The target is a PadR family transcriptional regulator from an Actinomycetes bacterium.

Target sequence: MQTSSVRTKLSATEYAVLGLLATDADQSGYDLMKRVERSVGYMWAPAKSGLYTVLARLEEAGLASAREAKERGPSKTVYRITSTGRDALEAWVSDPTLELRPPRDPFLLKLHFARRVAPQAAVAQVEAYRDHVDRLLAEWEAQERAAEGVAEPVDLITLRYALARARTTLAWCDETIETLGGTVP

Starting binder sequence: NREAVRFLEIMARIYPTYSPEEKQRAIEIIDERISELAHENDYEFDEEESKRLLFMILVLVEMIRMLRRS

Co-folded model of the target and the binder:
């Protein structure tokens, strides 16, 4: 049965999963869940809880196929991208349209209002954010080191963007804490 | 959840009476709704609301599967 996959408009999350299916054969939902974190998590960290919903939609649309596999233990469902799925992925990545998102950042919004009226709270917020970004940076630097000597430079473009953004954010945090502390004895 | 199951049971009895043209139109409408919900979920930061959106999508996918089988 022909699917309507050519007319299906997928979300960015659905394309991310489709793209991960394209890089390997026969993957379980569990394998994909782990790979989301390791391969695209630094730029696209949507809820892992939605992975099986995405797979169900991709299968229904004919962009992925599912089969039961039993290798060592209980049977499990494995997924593979279809030829229609590869065509859809290629069309999406080849589309030159910019998919810009308006910024909606609750952290910055809260800081904007706290900066003058509650500078001690603002400092605490920036310090918490700094700690969070520090942990992410350490994780992503480990990913970069693991790729050393194995990955080509083109394979690291998106990870290097994430690293640069994290390092800039940390520098901004230090400057902001100093600025806010200059208003408190 | 009980309401979604009951709704799907009703649809399982109704969808086989659709003409092929009605089935195809229904699939298109449902697919458009799934696309809207999936896009909305990309922008949803509240975990409980995201779970609700994902559940709605699963119900809609099952409705399309029913239409294709009937």
């Amino acid at each position: 049965m022909q699917t309507s996959s050519v007319r299906t408009k997928l979300s960015a999350t659905e394309y991310a999963v489709l793209g991960l299916l394209a890089t390997d054969a026969d993957q379980s939902g569990y394998d994909l869940m782990k790979r989301v974190e390791r391969s695209v998590g630094y730029m696209w960290a949507p809820a892992k809880s939605g992975l099986y919903t995405v797979l169900a939609r991709l299968e229904e649309a004919g962009l992925a196929s599912a089969r039961e596999a039993k290798e060592r233990g209980p049977s499990k469902t494995v997924y593979r991208i279809t030829s229609t799925g590869r065509d859809a992925l290629e069309a999406w990545v080849s589309d030159p349209t910019l998919e810009l998102r308006p910024p909606r950042d609750p952290f910055l919004l809260k800081l904007h209002f706290a900066r003058r009226v509650a500078p001690q709270a603002a400092v605490a917020q920036v310090e918490a954010y700094r700690d969070h970004v520090d942990r992410l940076l350490a994780e992503w630097e480990a990913q970069e080191r693991a790729a050393e000597g194995v990955a080509e430079p083109v394979d690291l473009i998106t990870l290097r963007y994430a690293l640069a953004r994290a390092r800039t954010t940390l520098a901004w945090c230090d400057e902001t804490i100093e600025t806010l502390g200059g208003t408190v004895p | 959840n009980r309401e979604a199951v009951r709704f799907l049971e009703i649809m399982a009895r109704i969808y086989p009476t659709y003409s092929p043209e009605e089935k195809q139109r229904a699939i298109e409408i449902i697919d458009e709704r799934i696309s809207e919900l999936a896009h909305e979920n990309d922008y949803e930061f509240d975990e409980e609301e995201s779970k609700r959106l994902l559940f709605m999508i699963l119900v809609l996918v099952e409705m399309i599967r029913m239409l294709r089988r009937s």

All structures and binding outcomes described here were predicted by computation, and none was measured in an experiment.

## Step 1: Asp42Asn/Tyr43Ile/Leu54Phe/Arg68Asn

These binder substitutions made the modelled interaction much weaker. In helix 2, Asp42 had hydrogen-bonded to target Ala12 and Thr13 and formed a salt bridge with target Arg101, which Tyr43 also contacted. In helix 3, Leu54 had rested on target Gly50 and Thr53, and Arg68 had paired with target Glu60. The variant could not be placed reliably, and no single substitution could be blamed.

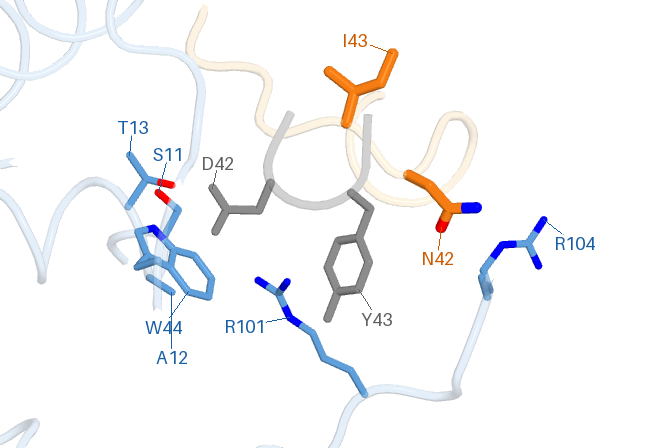
Asp42Asn and Tyr43Ile overlaid on the earlier pose near target Ala12, Thr13 and Arg101, with old side chains gray, new ones orange and target residues blue. Dashes in these pictures mark polar contacts in a single prediction; the text follows the consensus of the predictions, so the two can differ.

## Step 2: Arg65Gln

Arg65Gln was predicted to be deleterious. The helix 3 arginine had formed a salt bridge with target Glu59, whereas the shorter, neutral glutamine only grazed target Glu60. Polar contacts with target Arg101 also disappeared, but the lost charge pair at position 65 was the most direct explanation.

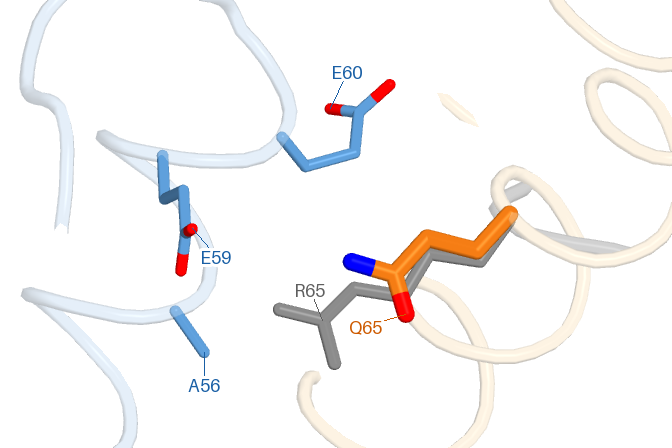
Arg65Gln with target Glu59 and Glu60.

## Step 3: Asp31Asn

The calculation disfavored Asp31Asn. Asp31, in helix 2, had paired with target Arg57 while lying near the like-charged target Glu60. Asparagine, similar in size but neutral, hardly reached either, and binder Asp42 lost its bridge to target Arg101. The attraction to the arginine apparently outweighed any repulsion from the glutamate.

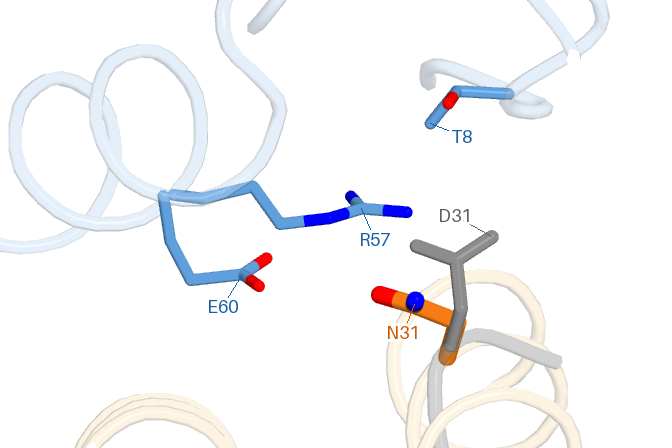
Asp31Asn with target Arg57 and Glu60.

## Step 4: Asp31Thr/Ala38His/Leu58Gln/Val61Lys

This variant came out far behind in the prediction and had no dependable pose. It removed the charge at binder position 31, enlarged Ala38, and put polar side chains where Leu58 had contacted target Thr53 and Val61 had contacted target Arg57 and Glu60. Lysine near the arginine may have been repelled, though its effect was not isolated.

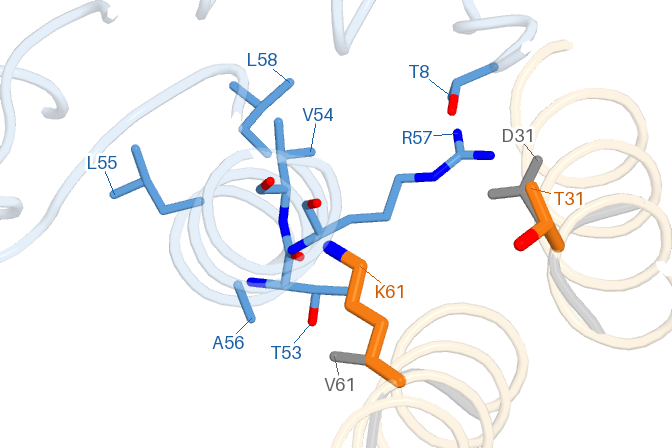
Val61Lys and Asp31Thr overlaid on the earlier pose near target Thr53, Ala56 and Arg57.

## Step 5: Ser35Ala/Ala38Asn/Tyr43Phe/Leu58Val

With these substitutions the design was expected to be a much weaker binder. Ser35 had hydrogen-bonded to target Arg57 and the backbone of target Lys9, and Tyr43 to target Arg101. Both lost their hydroxyl groups, while position 38 became polar and position 58 smaller. The pose was too uncertain to show which change mattered.

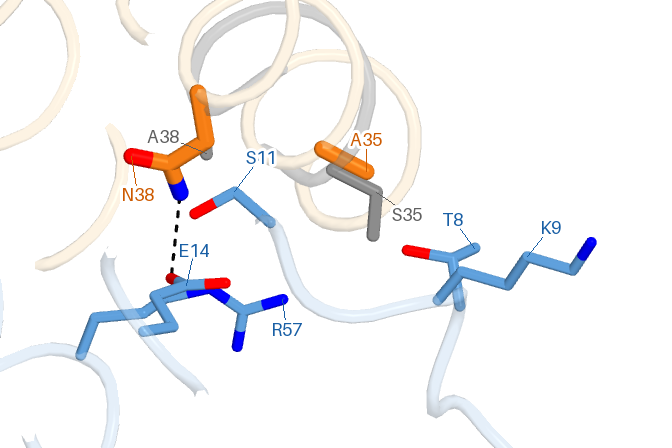
Ala38Asn and Ser35Ala with target Lys9, Glu14 and Arg57.

## Step 6: Asp31Gln

The modelled interaction got weaker with Asp31Gln. Despite its extra length, glutamine only brushed target Arg57 and Glu60. Binder Ser35 also lost its hydrogen bond to that arginine, and Asp42 its bridge to target Arg101. Together with step 3, this suggested that position 31 needed a negative charge, which an amide could not supply.

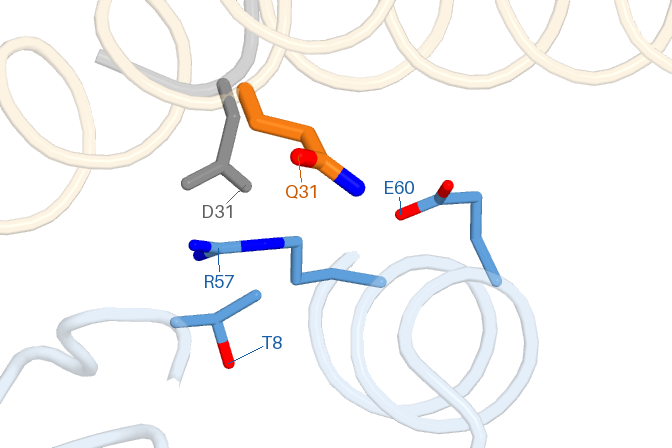
Asp31Gln with target Arg57 and Glu60.

## Step 7: Glu28Ser

Glu28Ser was predicted to be neutral and was not kept. Neither side chain at this helix 2 position touched the target consistently. The salt bridge from binder Asp42 and the hydrogen bond from Tyr43, both to target Arg101, vanished at no evident cost. Their loss was therefore a poor explanation for earlier outcomes.

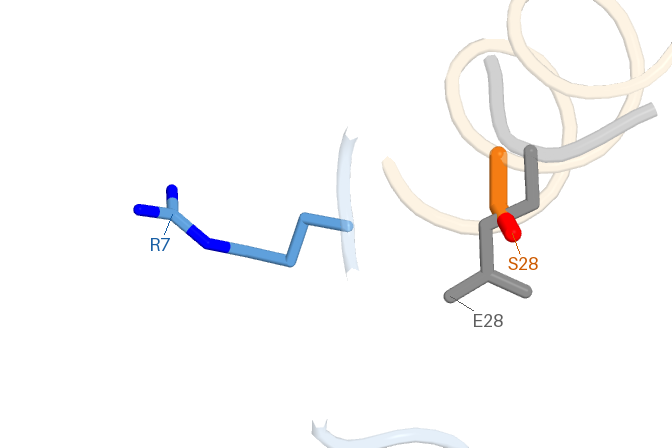
Glu28Ser with target Arg7.

## Step 8: Tyr43His

Tyr43His came out behind in the prediction. Tyrosine had both lain against target Arg101 and hydrogen-bonded to it, while the histidine variant had no reliable placement. Since the hydrogen bond had seemed dispensable in step 7, the smaller, more polar ring may have cost useful packing.

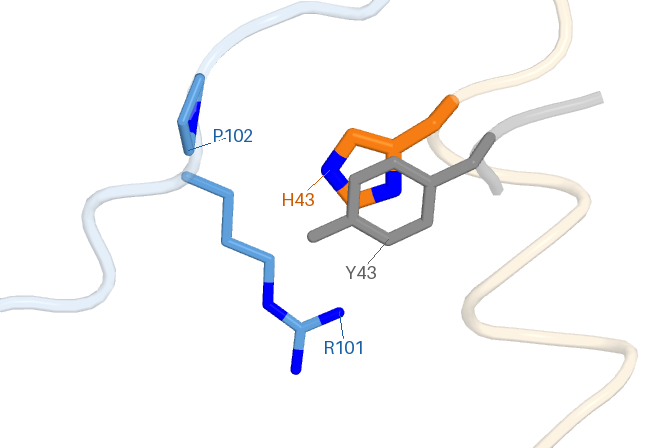
Tyr43His with target Arg101 and Pro102.

## Step 9: Arg65Tyr

Arg65Tyr was expected to give a weaker binder. The ring settled against target Glu60, but the salt bridge to target Glu59 was gone. As with glutamine, a neutral side chain seemed a poor replacement for a positive one beside these acidic residues.

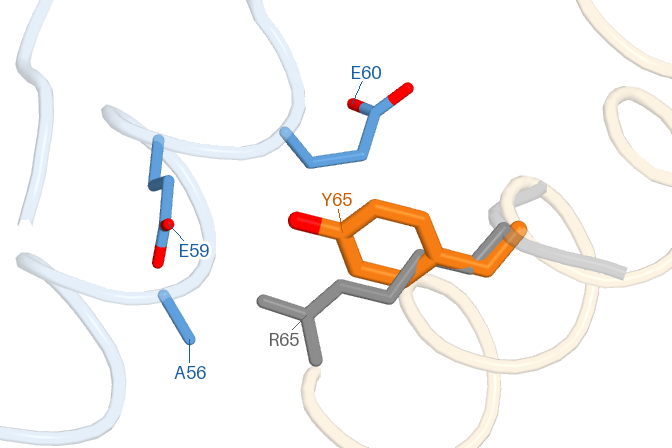
Arg65Tyr with target Glu59 and Glu60.

## Step 10: Glu28Tyr/Tyr43Trp/Leu54Phe/Val61Gln

The calculation strongly disfavored this combination, leaving the starting design as the running best. Larger rings replaced Tyr43 beside target Arg101 and Leu54 against target Gly50 and Thr53. Val61 became polar, and position 28 had been outside the interface. Crowding was plausible, but without a trustworthy pose the cause remained open.

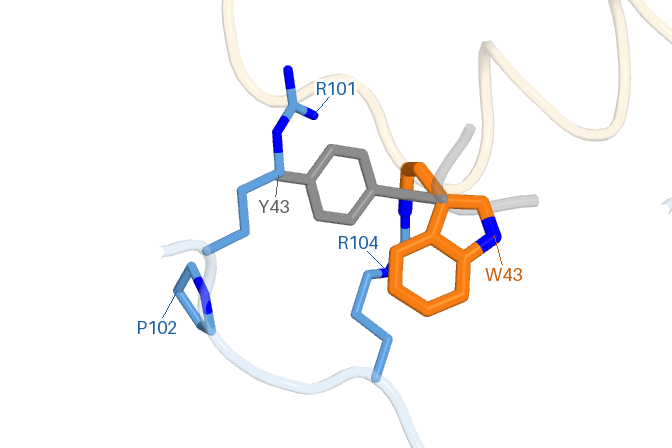
Tyr43Trp with target Arg101, Pro102 and Arg104.

## Step 11: Ala38Leu

Ala38Leu was predicted to be beneficial and became the running best. The helix 2 alanine had only skimmed target Ser11, Glu14 and Arg57, whereas leucine reached far enough to rest against Glu14. Filling this space probably paid for the contacts lost elsewhere, between binder Ser35 and target Lys9 and between binder Leu58 and target Thr53.

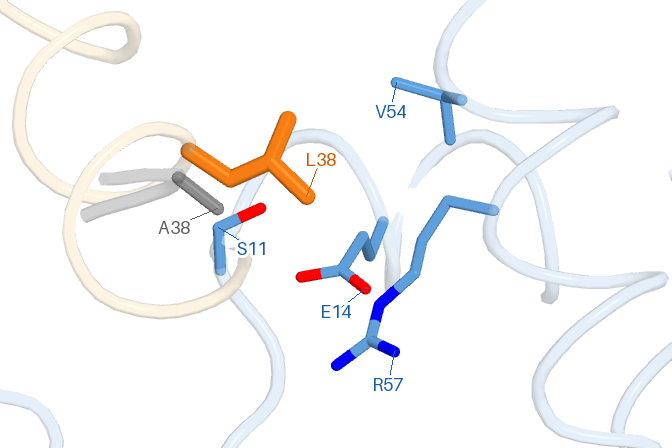
Ala38Leu with target Ser11, Glu14 and Arg57.

## Step 12: Leu58Ser

Added to Ala38Leu, Leu58Ser made the modelled interaction stronger and was carried forward. The helix 3 leucine was by then only marginally in contact with target Thr53 and Ala56, and serine likewise just grazed Thr53. Farther away, binder Asp42 gained packing against target Ala12. The local contacts did not explain the gain, though a smaller side chain may have let the binder seat better.

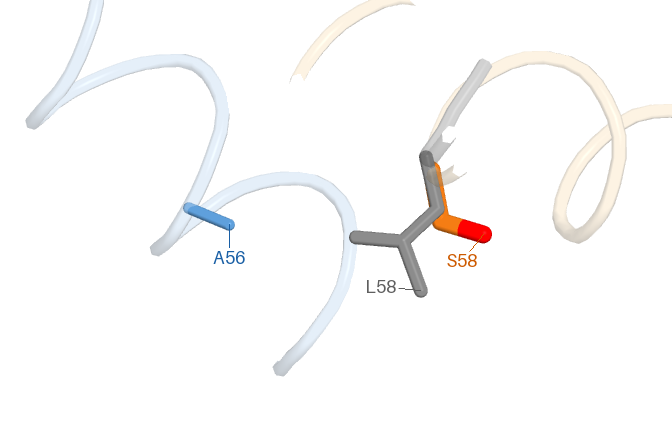
Leu58Ser with target Ala56.

## Step 13: Ile57Val

Ile57Val fell far behind the running best in the prediction. Valine, one carbon smaller, still contacted target Thr53 from helix 3. However, binder Asp42 and Tyr43 lost their packing against target Trp44, as did Leu54 against target Ser49. New contacts from binder Ser35 to target Arg57 and from Phe45 to target Arg104 did not compensate. The full bulk of isoleucine may have helped position the whole binding face.

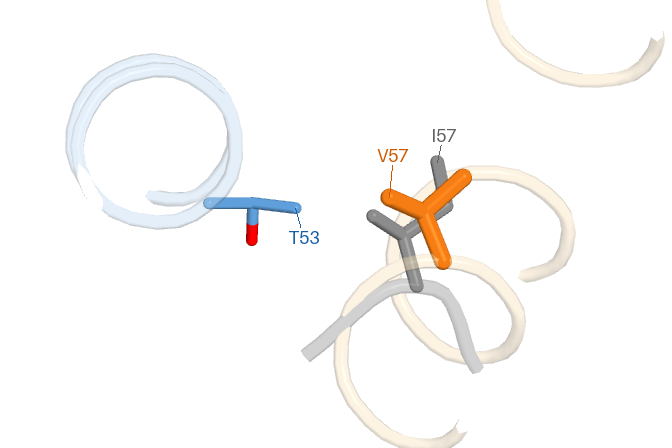
Ile57Val with target Thr53.

## Step 14: Asp42Val/Ser58Pro/Val61Ile/Arg68Asn

These substitutions were predicted to be highly deleterious, and the binder's placement became uncertain. Valine could not reproduce the side-chain hydrogen bonding of Asp42 at target Ala12 and Thr13, and asparagine lacked the charge with which Arg68 had engaged target Glu60. Proline could have distorted helix 3, while isoleucine added bulk where Val61 met target Ala56, Arg57 and Glu60. Their separate effects were unknown.

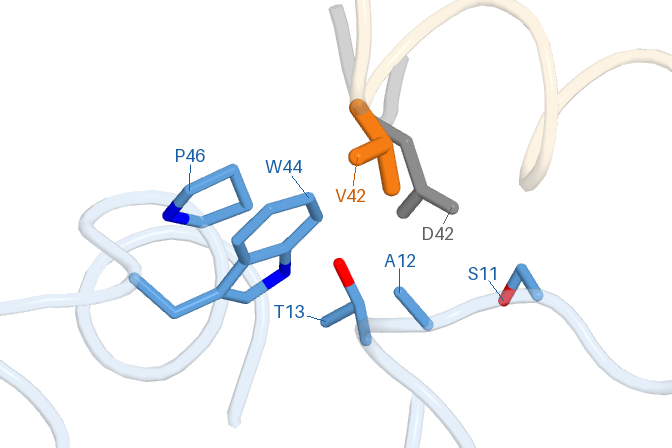
Asp42Val overlaid on the earlier pose near target Ala12, Thr13 and Trp44.

## Step 15: Glu40Gln/Phe45Asp/Phe55Leu/Met66Gln

This variant came out ahead in the prediction and became the running best. None of the original side chains had held a steady contact with the target, and Gln40, Leu55 and Gln66 made none either. Asp45, in the loop between helices 2 and 3, formed a new salt bridge with target Arg104. That pairing was a plausible source of the gain, but it was never tested alone.

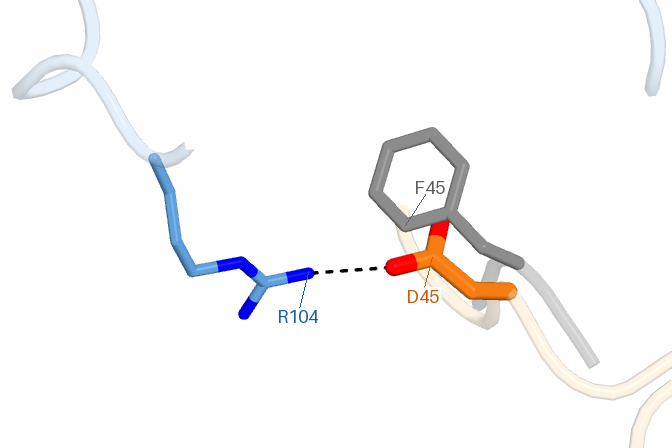
Phe45Asp with target Arg104.

## The resulting design

The overall best carried Ala38Leu/Glu40Gln/Phe45Asp/Phe55Leu/Leu58Ser/Met66Gln and was expected to be a much stronger binder than the starting design. In its confidently modelled interface, binder Ser58 hydrogen-bonded to target Thr53, Asp31 also paired with target Arg7, and His39 lay against target Leu10 and Ser11.

Final binder sequence: NREAVRFLEIMARIYPTYSPEEKQRAIEIIDERISELLHQNDYEDDEEESKRLLLMISVLVEMIRQLRRS

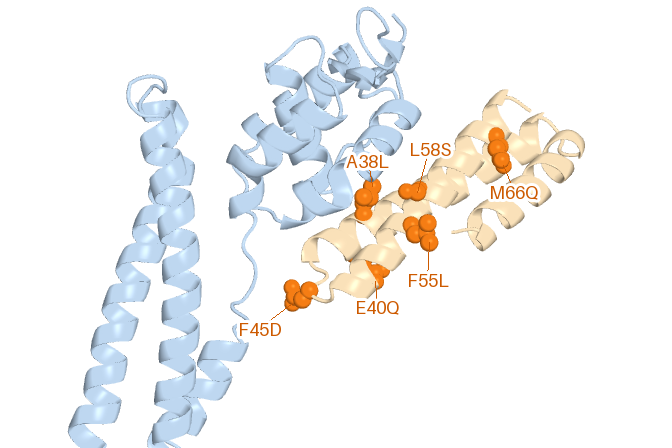
The final complex, with the target pale blue, the binder pale orange and the side chains that differ from the start as orange spheres.

## What the target wants from a binder

The predictions favor complementary charges: binder Asp31 facing target Arg57, and binder Arg65 facing target Glu59. Binder Asp45 at target Arg104, Arg68 at target Glu60, and the hydrogen bonds of Asp42 to target Ala12 and Thr13 also belong to the favored interface, although these positions were only changed in groups.

For packing, the predictions favor binder leucine at 38 against target Glu14, isoleucine at 57 against target Thr53, and tyrosine at 43 against target Trp44 and Arg101. Binder Ile34, Leu54, Val61 and Ile64 complete the nonpolar surface along the target helix from Ser49 to Glu60. With Leu38 present, small, polar serine is preferred to leucine at binder position 58.

The calculations argue against neutralizing binder positions 31 or 65, shrinking Ile57, or replacing Tyr43 with histidine. Every variant that changed several established contacts at once was also strongly disfavored, whereas the predicted gains came at positions that had been making little or no contact.